Interviewer: How does this antibody Fv sit on its target, a Pseudomonas DUF6388 family protein?

Target: MDIESRYNAASAKYFAQNPALTQEIEAAIAASLAEIQAVGSTVEQERELRQMEAFATEAIDRGLEIHELVIRLLADSPEQAQAWQLEHHRQVAGSLGMDWEQYKAMNLIG

Starting design: VH: QVQLQQWGAGLLKPSETLSLTCGVYGESISKSYWSWVRQPPGKRLEWIGEIGHNLPAWYHPSLKSRVTISLDMSKNQFSLNLTSVTAADTAVYFCARVPNSRKEYDAPWGQGTLVTVSS VL: DIQMTQSPSFVSASVGDRVTITCRASQGNILYTAWYQQKPGKAPKLVIYAGSNLASGVPSRFSGSGSGTEFTLTISSLQPEDFATYYCQHNKFRISFGQGTKLEIK

Predicted starting complex, target first:
Amino acid sequence: MDIESRYNAASAKYFAQNPALTQEIEAAIAASLAEIQAVGSTVEQERELRQMEAFATEAIDRGLEIHELVIRLLADSPEQAQAWQLEHHRQVAGSLGMDWEQYKAMNLIG
Amino acid sequence: QVQLQQWGAGLLKPSETLSLTCGVYGESISKSYWSWVRQPPGKRLEWIGEIGHNLPAWYHPSLKSRVTISLDMSKNQFSLNLTSVTAADTAVYFCARVPNSRKEYDAPWGQGTLVTVSS
Amino acid sequence: DIQMTQSPSFVSASVGDRVTITCRASQGNILYTAWYQQKPGKAPKLVIYAGSNLASGVPSRFSGSGSGTEFTLTISSLQPEDFATYYCQHNKFRISFGQGTKLEIK
């Protein structure tokens, strides 16, 4: 399962565990339909944005980065969590165009 | 300021179940991760496992078959159960809040409970 | 499994000395390092988290560094309250601790 698929699965699991929050988001969307249409957005785009904000807020409230909350929701073992954390770092280094050894030295990892 | 207080029976016979409880004061148990760590006499710290509210518990592989960590949201407490104890389980057991990566909270630990398994 | 070995296992030093404690991993993929101070009969106290960050209330004479398989804790000028046993921790997931370094007054 790639990083994007893990984010989507973790988000779905989080909102399944929090139906009151899902209802709150739907109510806020319903109350804002005119504003959504006026800015050229869709209900689906607004839902996605509100879900992303809520998930990020949950990560912050727990003192986690977003990828760490994904790992906490989905990993079956500490070993899998460790492997997914390594994969995250490699992806970040790649997106920054950094040599892996330089990335590790800068971030105080091995 | 978050404080942890722990309690439970400290003297066990082989094959009994170790049961310890940690009370959390000054923070809701729902917003952090909570761990148990043990230290056999004169030896290094050994991580046992950790849990978060509505998140899976994770355990050290060598203990996974015998250990359960649980949250009690109504009492703001978490607990450790370790079944089928032997003399090798003799240690000081600590509860702790897992340090977070975003906020500079202190990382409070419980006062420790010496658990002795008689031979 | 990754083994964490601390060196030295024992340090005898005087107040005012600079002390460096090293934690070496048996293999790579060390994605987090922390350091703990423990006094006899007490719970461990977090000193350094995420490689180099001071925990709450920890004085600036403590510092952490390192990468690859070697990580260090440095105390730039020992104070009487710094005599304790120090443990390194590697990783947040699949946590392991070093065997400890006992720092005693000379």

Designer: Numbering runs sequentially along each chain. Heavy Tyr33, Leu55 and Trp58 and light Phe93 surround target Arg72, which pairs with heavy Glu50. Heavy CDR3 lies along the target's Gly63 loop, while light CDR1 reaches its C-terminus. Every structure and outcome here is computed, not measured in an assay.

Interviewer: Does light G51R weaken the interaction?

Designer: Yes, it is predicted to weaken it greatly. Light Gly51 grazes target Leu108, and the mutant has no reliable pose. Arginine may be too bulky there.

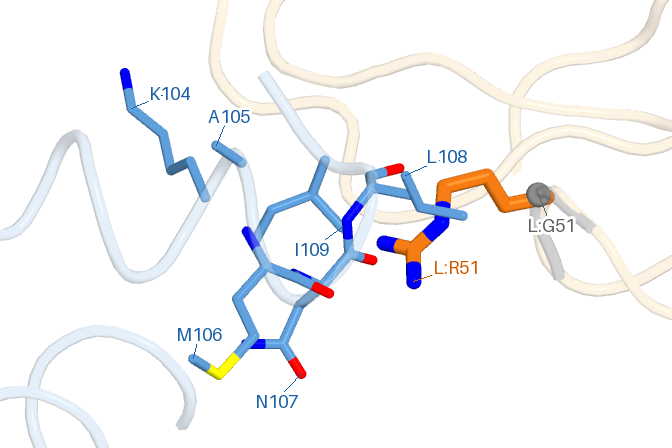
Light G51R overlaid on the earlier pose near target Leu108, with old side chains gray, new ones orange and target residues blue. Here and below, any dashes link polar atoms that lie close in one sampled model; the discussion ignores those that don't recur across predictions.

Interviewer: How do light N29F and F93Y change binding?

Designer: They boost predicted binding, and this mutant becomes the working design. Light Phe29 trades asparagine's backbone hydrogen bonds for packing against target Gln85, Leu86, His89, Trp100 and Ile109, a largely nonpolar patch that suits a ring. Light Tyr93 leaves target Ile71 and Arg72 but adds a hydrogen bond to Gln85. Either edit could be responsible.

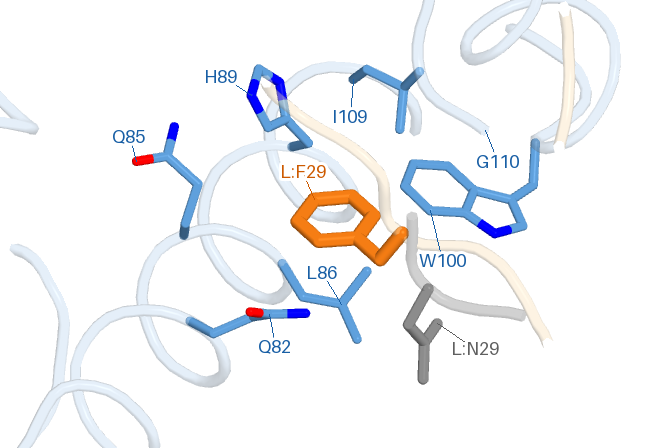
Light N29F with target Gln85, Leu86, His89, Trp100 and Ile109.

Interviewer: Is the mutant with heavy G52N and L55V a better binder than the working design?

Designer: No, it is predicted to be far poorer, with no dependable placement. Heavy Gly52 brushes target Arg72, and heavy Leu55 rests against Arg62, Arg72 and Leu73. Asparagine might crowd the loop, or valine might fall short.

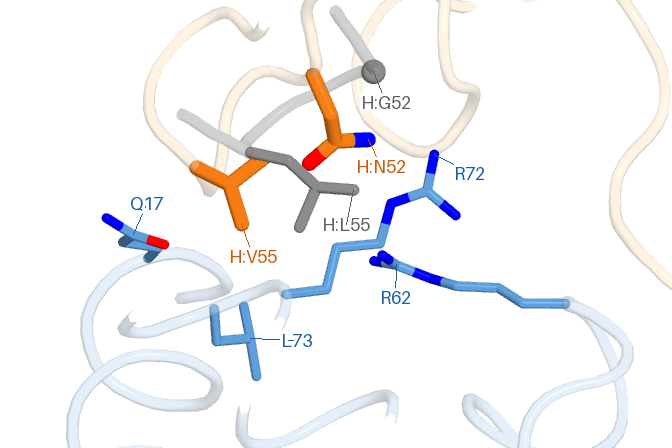
Heavy G52N and L55V with target Arg62, Arg72 and Leu73.

Interviewer: Does heavy W58Y weaken the interaction?

Designer: Yes, sharply, in the prediction. Heavy Trp58 covers target Arg72, Ser77, Pro78 and Ala81 and hydrogen-bonds to the Ala75 backbone. Tyrosine could in principle do similar work, yet this mutant finds no convincing pose.

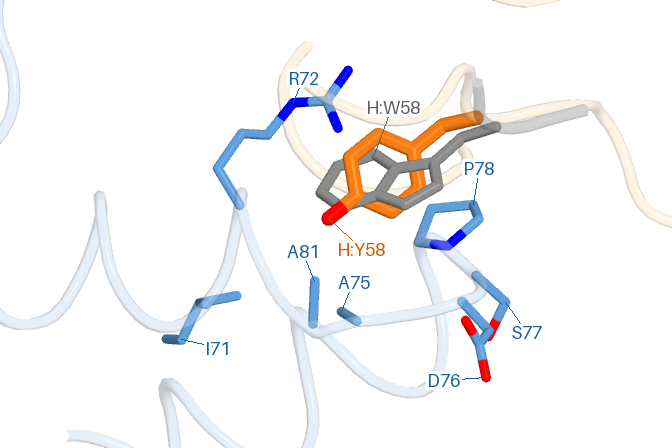
Heavy W58Y overlaid on the earlier pose near target Arg72, Ala75 and Pro78.

Interviewer: What does light N91Q do to binding?

Designer: It severely erodes predicted binding. Light Asn91 just reaches target Gln82, whereas glutamine holds no lasting contact. Heavy Arg102 and Lys103 also lose contacts with target Gly63, so the longer side chain may disturb neighbouring loops.

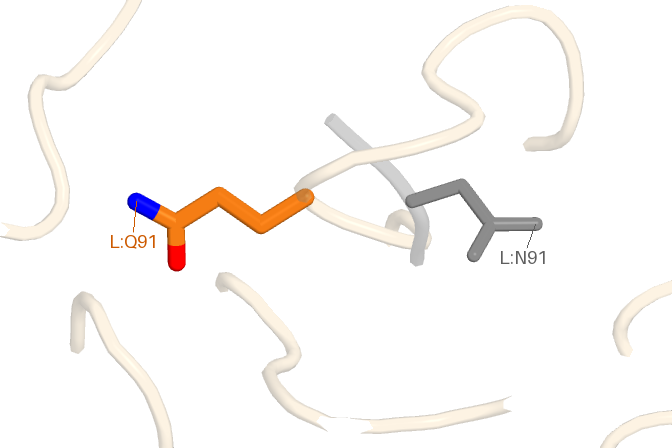
Light N91Q, with the old binder overlaid on the new pose and no target residue near enough to draw.

Interviewer: Do heavy W58N and light F29L make a better binder?

Designer: No, a much poorer one is expected, and its placement is uncertain. The edits remove rings from beside target Pro78 and Leu86, respectively. Either loss of packing surface could matter.

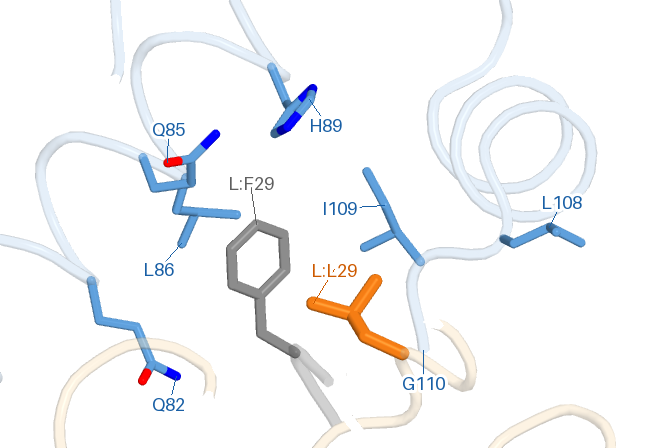
Light F29L overlaid on the earlier pose near target Gln85, Leu86 and Ile109.

Interviewer: Does light R94T weaken the interaction?

Designer: No, the predicted interaction is essentially unaffected. Light Arg94 lies against target Pro78 and forms a salt bridge with Glu79, while threonine only skims Gln82. That bridge seems dispensable, though the working design keeps arginine.

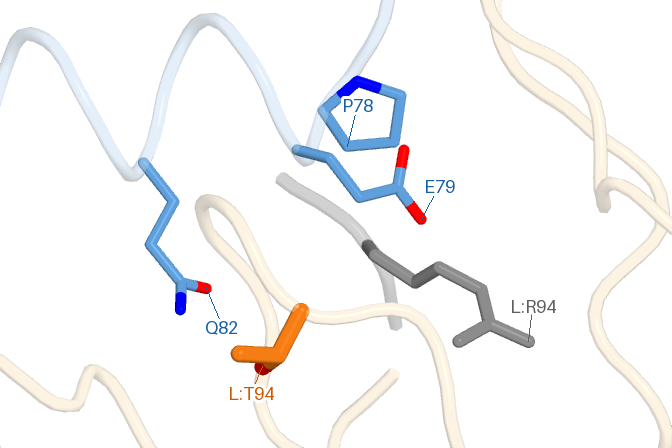
Light R94T with target Pro78, Glu79 and Gln82.

Interviewer: How do heavy H53N and W58Y affect binding?

Designer: They erode predicted binding badly, leaving no trustworthy pose. Heavy His53 bonds to target Arg62 through a backbone hydrogen bond. Since W58Y alone already fares badly in this background, we learn little about H53N.

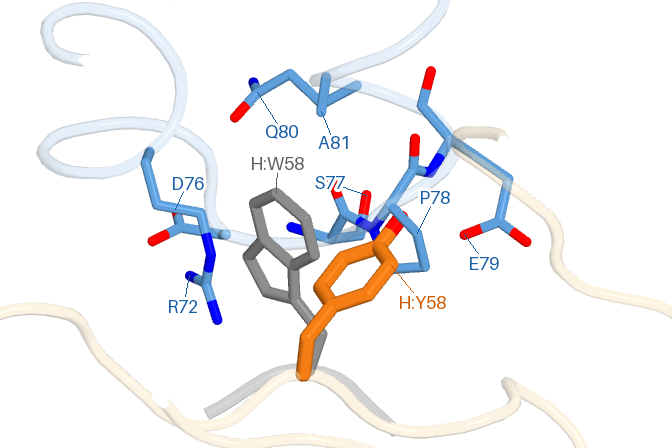
Heavy W58Y overlaid on the earlier pose near target Arg72, Ser77 and Pro78.

Interviewer: Is the heavy K31V and K103F mutant the better binder?

Designer: No, it is modelled as far poorer, without a settled pose. Heavy Lys31 pairs with target Glu58, and heavy Lys103 hydrogen-bonds to the Asp61 backbone. Nonpolar replacements probably suit this acidic stretch poorly, although their effects cannot be separated.

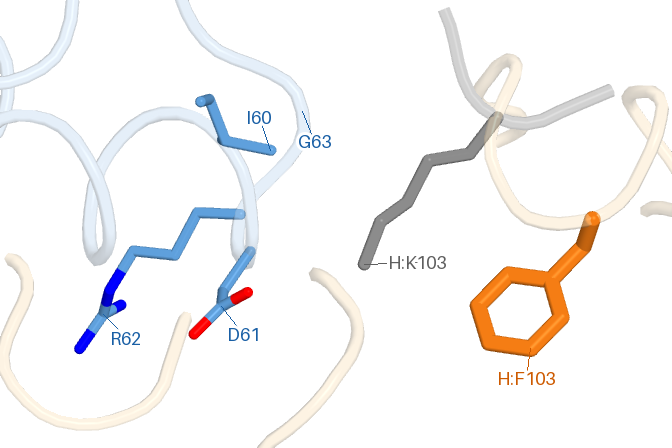
Heavy K103F overlaid on the earlier pose near target Asp61, Arg62 and Gly63.

Interviewer: Do heavy W58Y and light R94T together weaken the interaction?

Designer: Yes, the predicted loss is large, and no firm pose emerges. Both original residues touch target Pro78. R94T is neutral alone, so W58Y is the likelier cause.

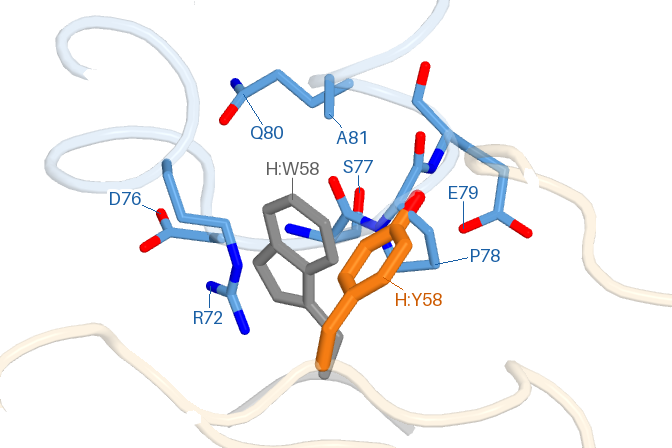
Heavy W58Y overlaid on the earlier pose near target Pro78, Glu79 and Ala81.

Interviewer: What happens to binding with heavy L55P and Y59R?

Designer: Predicted binding drops steeply, with no reliable placement. Proline could distort CDR2 and forfeit heavy Leu55's packing around target Leu73. Heavy Tyr59 hardly meets target Pro78, but its replacement may also contribute.

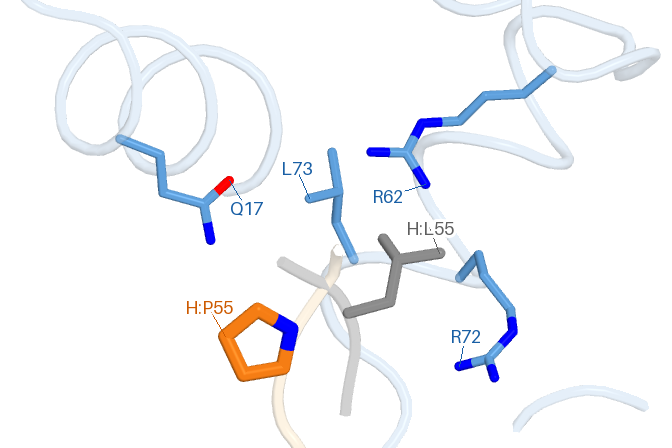
Heavy L55P overlaid on the earlier pose near target Arg62, Arg72 and Leu73.

Interviewer: Does heavy W58F give a better binder?

Designer: No, a far poorer one is predicted, with an unresolved pose. Phenylalanine stays aromatic, but its side chain is smaller and cannot hydrogen-bond to the target's Ala75 backbone, which may matter.

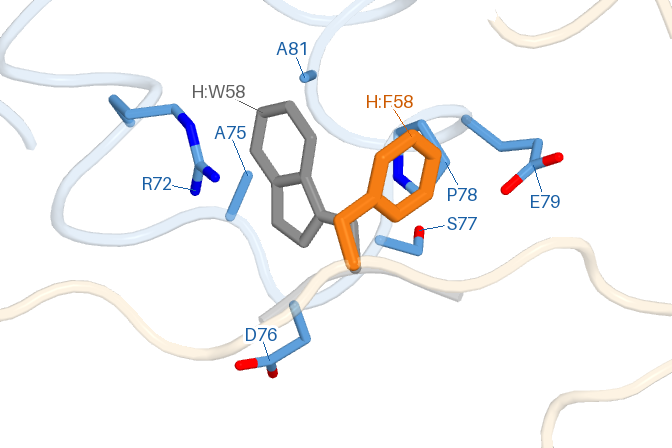
Heavy W58F overlaid on the earlier pose near target Arg72, Ala75 and Pro78.

Interviewer: Do heavy Y33F and light K92D weaken the interaction?

Designer: No, the predicted interaction tightens, making this the working design. Heavy Phe33 settles against target Leu64 and Arg72, which tyrosine only grazes in the preceding design. Light Asp92 gives up lysine's salt bridge with target Glu68 and rests on Gln82, while light Tyr93 gains contact with Arg72. Closer packing may outweigh the lost bridge, but neither edit is tested alone.

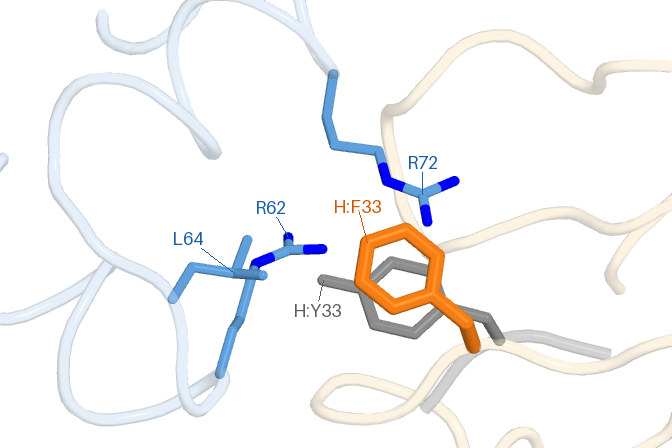
Heavy Y33F with target Arg62, Leu64 and Arg72.

Interviewer: How does heavy W58Y change binding in this background?

Designer: It boosts predicted binding and joins the working design. Heavy Tyr58 keeps tryptophan's contacts, including the hydrogen bond to target Ala75, and adds packing against Ala75 and Asp76. The edit fares badly before heavy Y33F and light K92D, so its value apparently depends on that pair. The contacts don't show why.

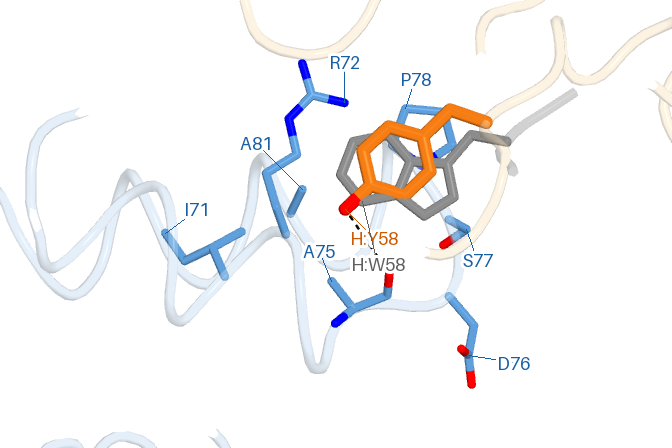
Heavy W58Y with target Arg72, Ala75, Asp76 and Pro78.

Interviewer: Do heavy N54S and light D92G improve on the working design?

Designer: No, this binder is predicted to be much poorer. Heavy Ser54 keeps the backbone hydrogen bond to target Gln17 but loses asparagine's packing there. Light Gly92 abandons the hydrogen bonds and packing that aspartate now makes with target Gln82. Heavy Lys31 also shifts its salt bridge from target Glu58 to Asp61. Either edit could drive the decline.

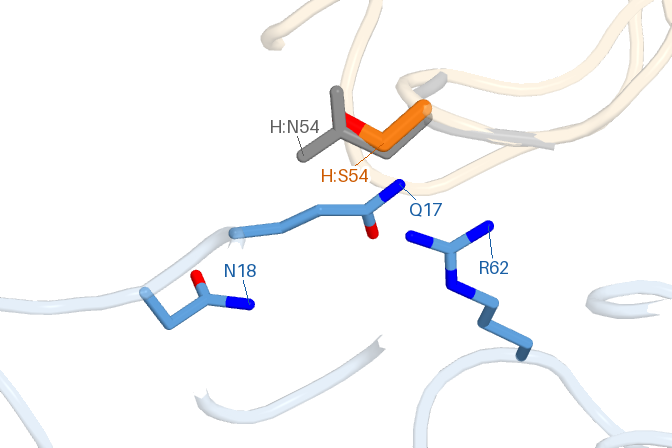
Heavy N54S with target Gln17, Asn18 and Arg62.

Interviewer: Do heavy Y58E and light G28V weaken the interaction?

Designer: Yes, greatly, by prediction, and no credible pose remains. Glutamate replaces a well-packed ring with negative charge near target Asp76. Valine adds bulk where light Gly28 skims target Leu108 through Gly110. Both are plausible causes.

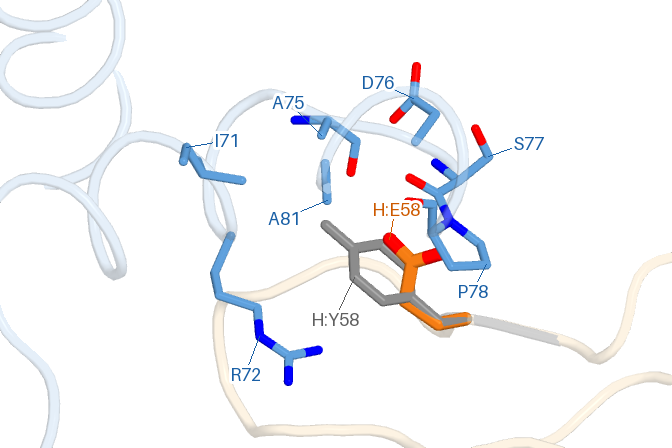
Heavy Y58E overlaid on the earlier pose near target Arg72, Asp76 and Pro78.

Interviewer: Which design is best overall?

Designer: The one carrying heavy Y33F and W58Y with light N29F, K92D and F93Y. It is predicted to bind far better than the start, with a confidently modelled interface.

Final design: VH: QVQLQQWGAGLLKPSETLSLTCGVYGESISKSFWSWVRQPPGKRLEWIGEIGHNLPAYYHPSLKSRVTISLDMSKNQFSLNLTSVTAADTAVYFCARVPNSRKEYDAPWGQGTLVTVSS VL: DIQMTQSPSFVSASVGDRVTITCRASQGFILYTAWYQQKPGKAPKLVIYAGSNLASGVPSRFSGSGSGTEFTLTISSLQPEDFATYYCQHNDYRISFGQGTKLEIK

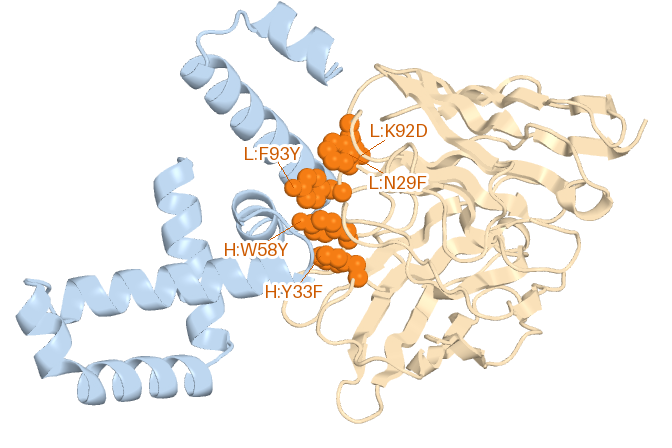
The final complex, with the target pale blue, the binder pale orange and side chains that differ from the start as orange spheres.

Interviewer: What does this target want from a binder?

Designer: The predictions favor enclosing target Arg72 with heavy Phe33, Leu55 and Tyr58 and light Tyr93, with heavy Glu50 balancing its charge. Heavy position 58 does best with a ring that can donate a hydrogen bond, tryptophan or tyrosine depending on background. Light Asp92 and Tyr93 supply polar partners for target Gln82 and Gln85. Positive side chains at heavy 31 and 102 meet target Glu58, Glu65 and Glu68, while heavy His53 and Asn54 make backbone hydrogen bonds with target Arg62 and Gln17.

Light Arg94 looks optional, and light Phe29's role is uncertain, since its packing is not evident in the final model. The predictions disfavor arginine at light 51, glutamine at light 91 and, in the background tested, phenylalanine at heavy 58. More tentatively, from paired edits, they argue against enlarging interface glycines, shortening heavy Leu55 or making heavy Lys31 and Lys103 nonpolar.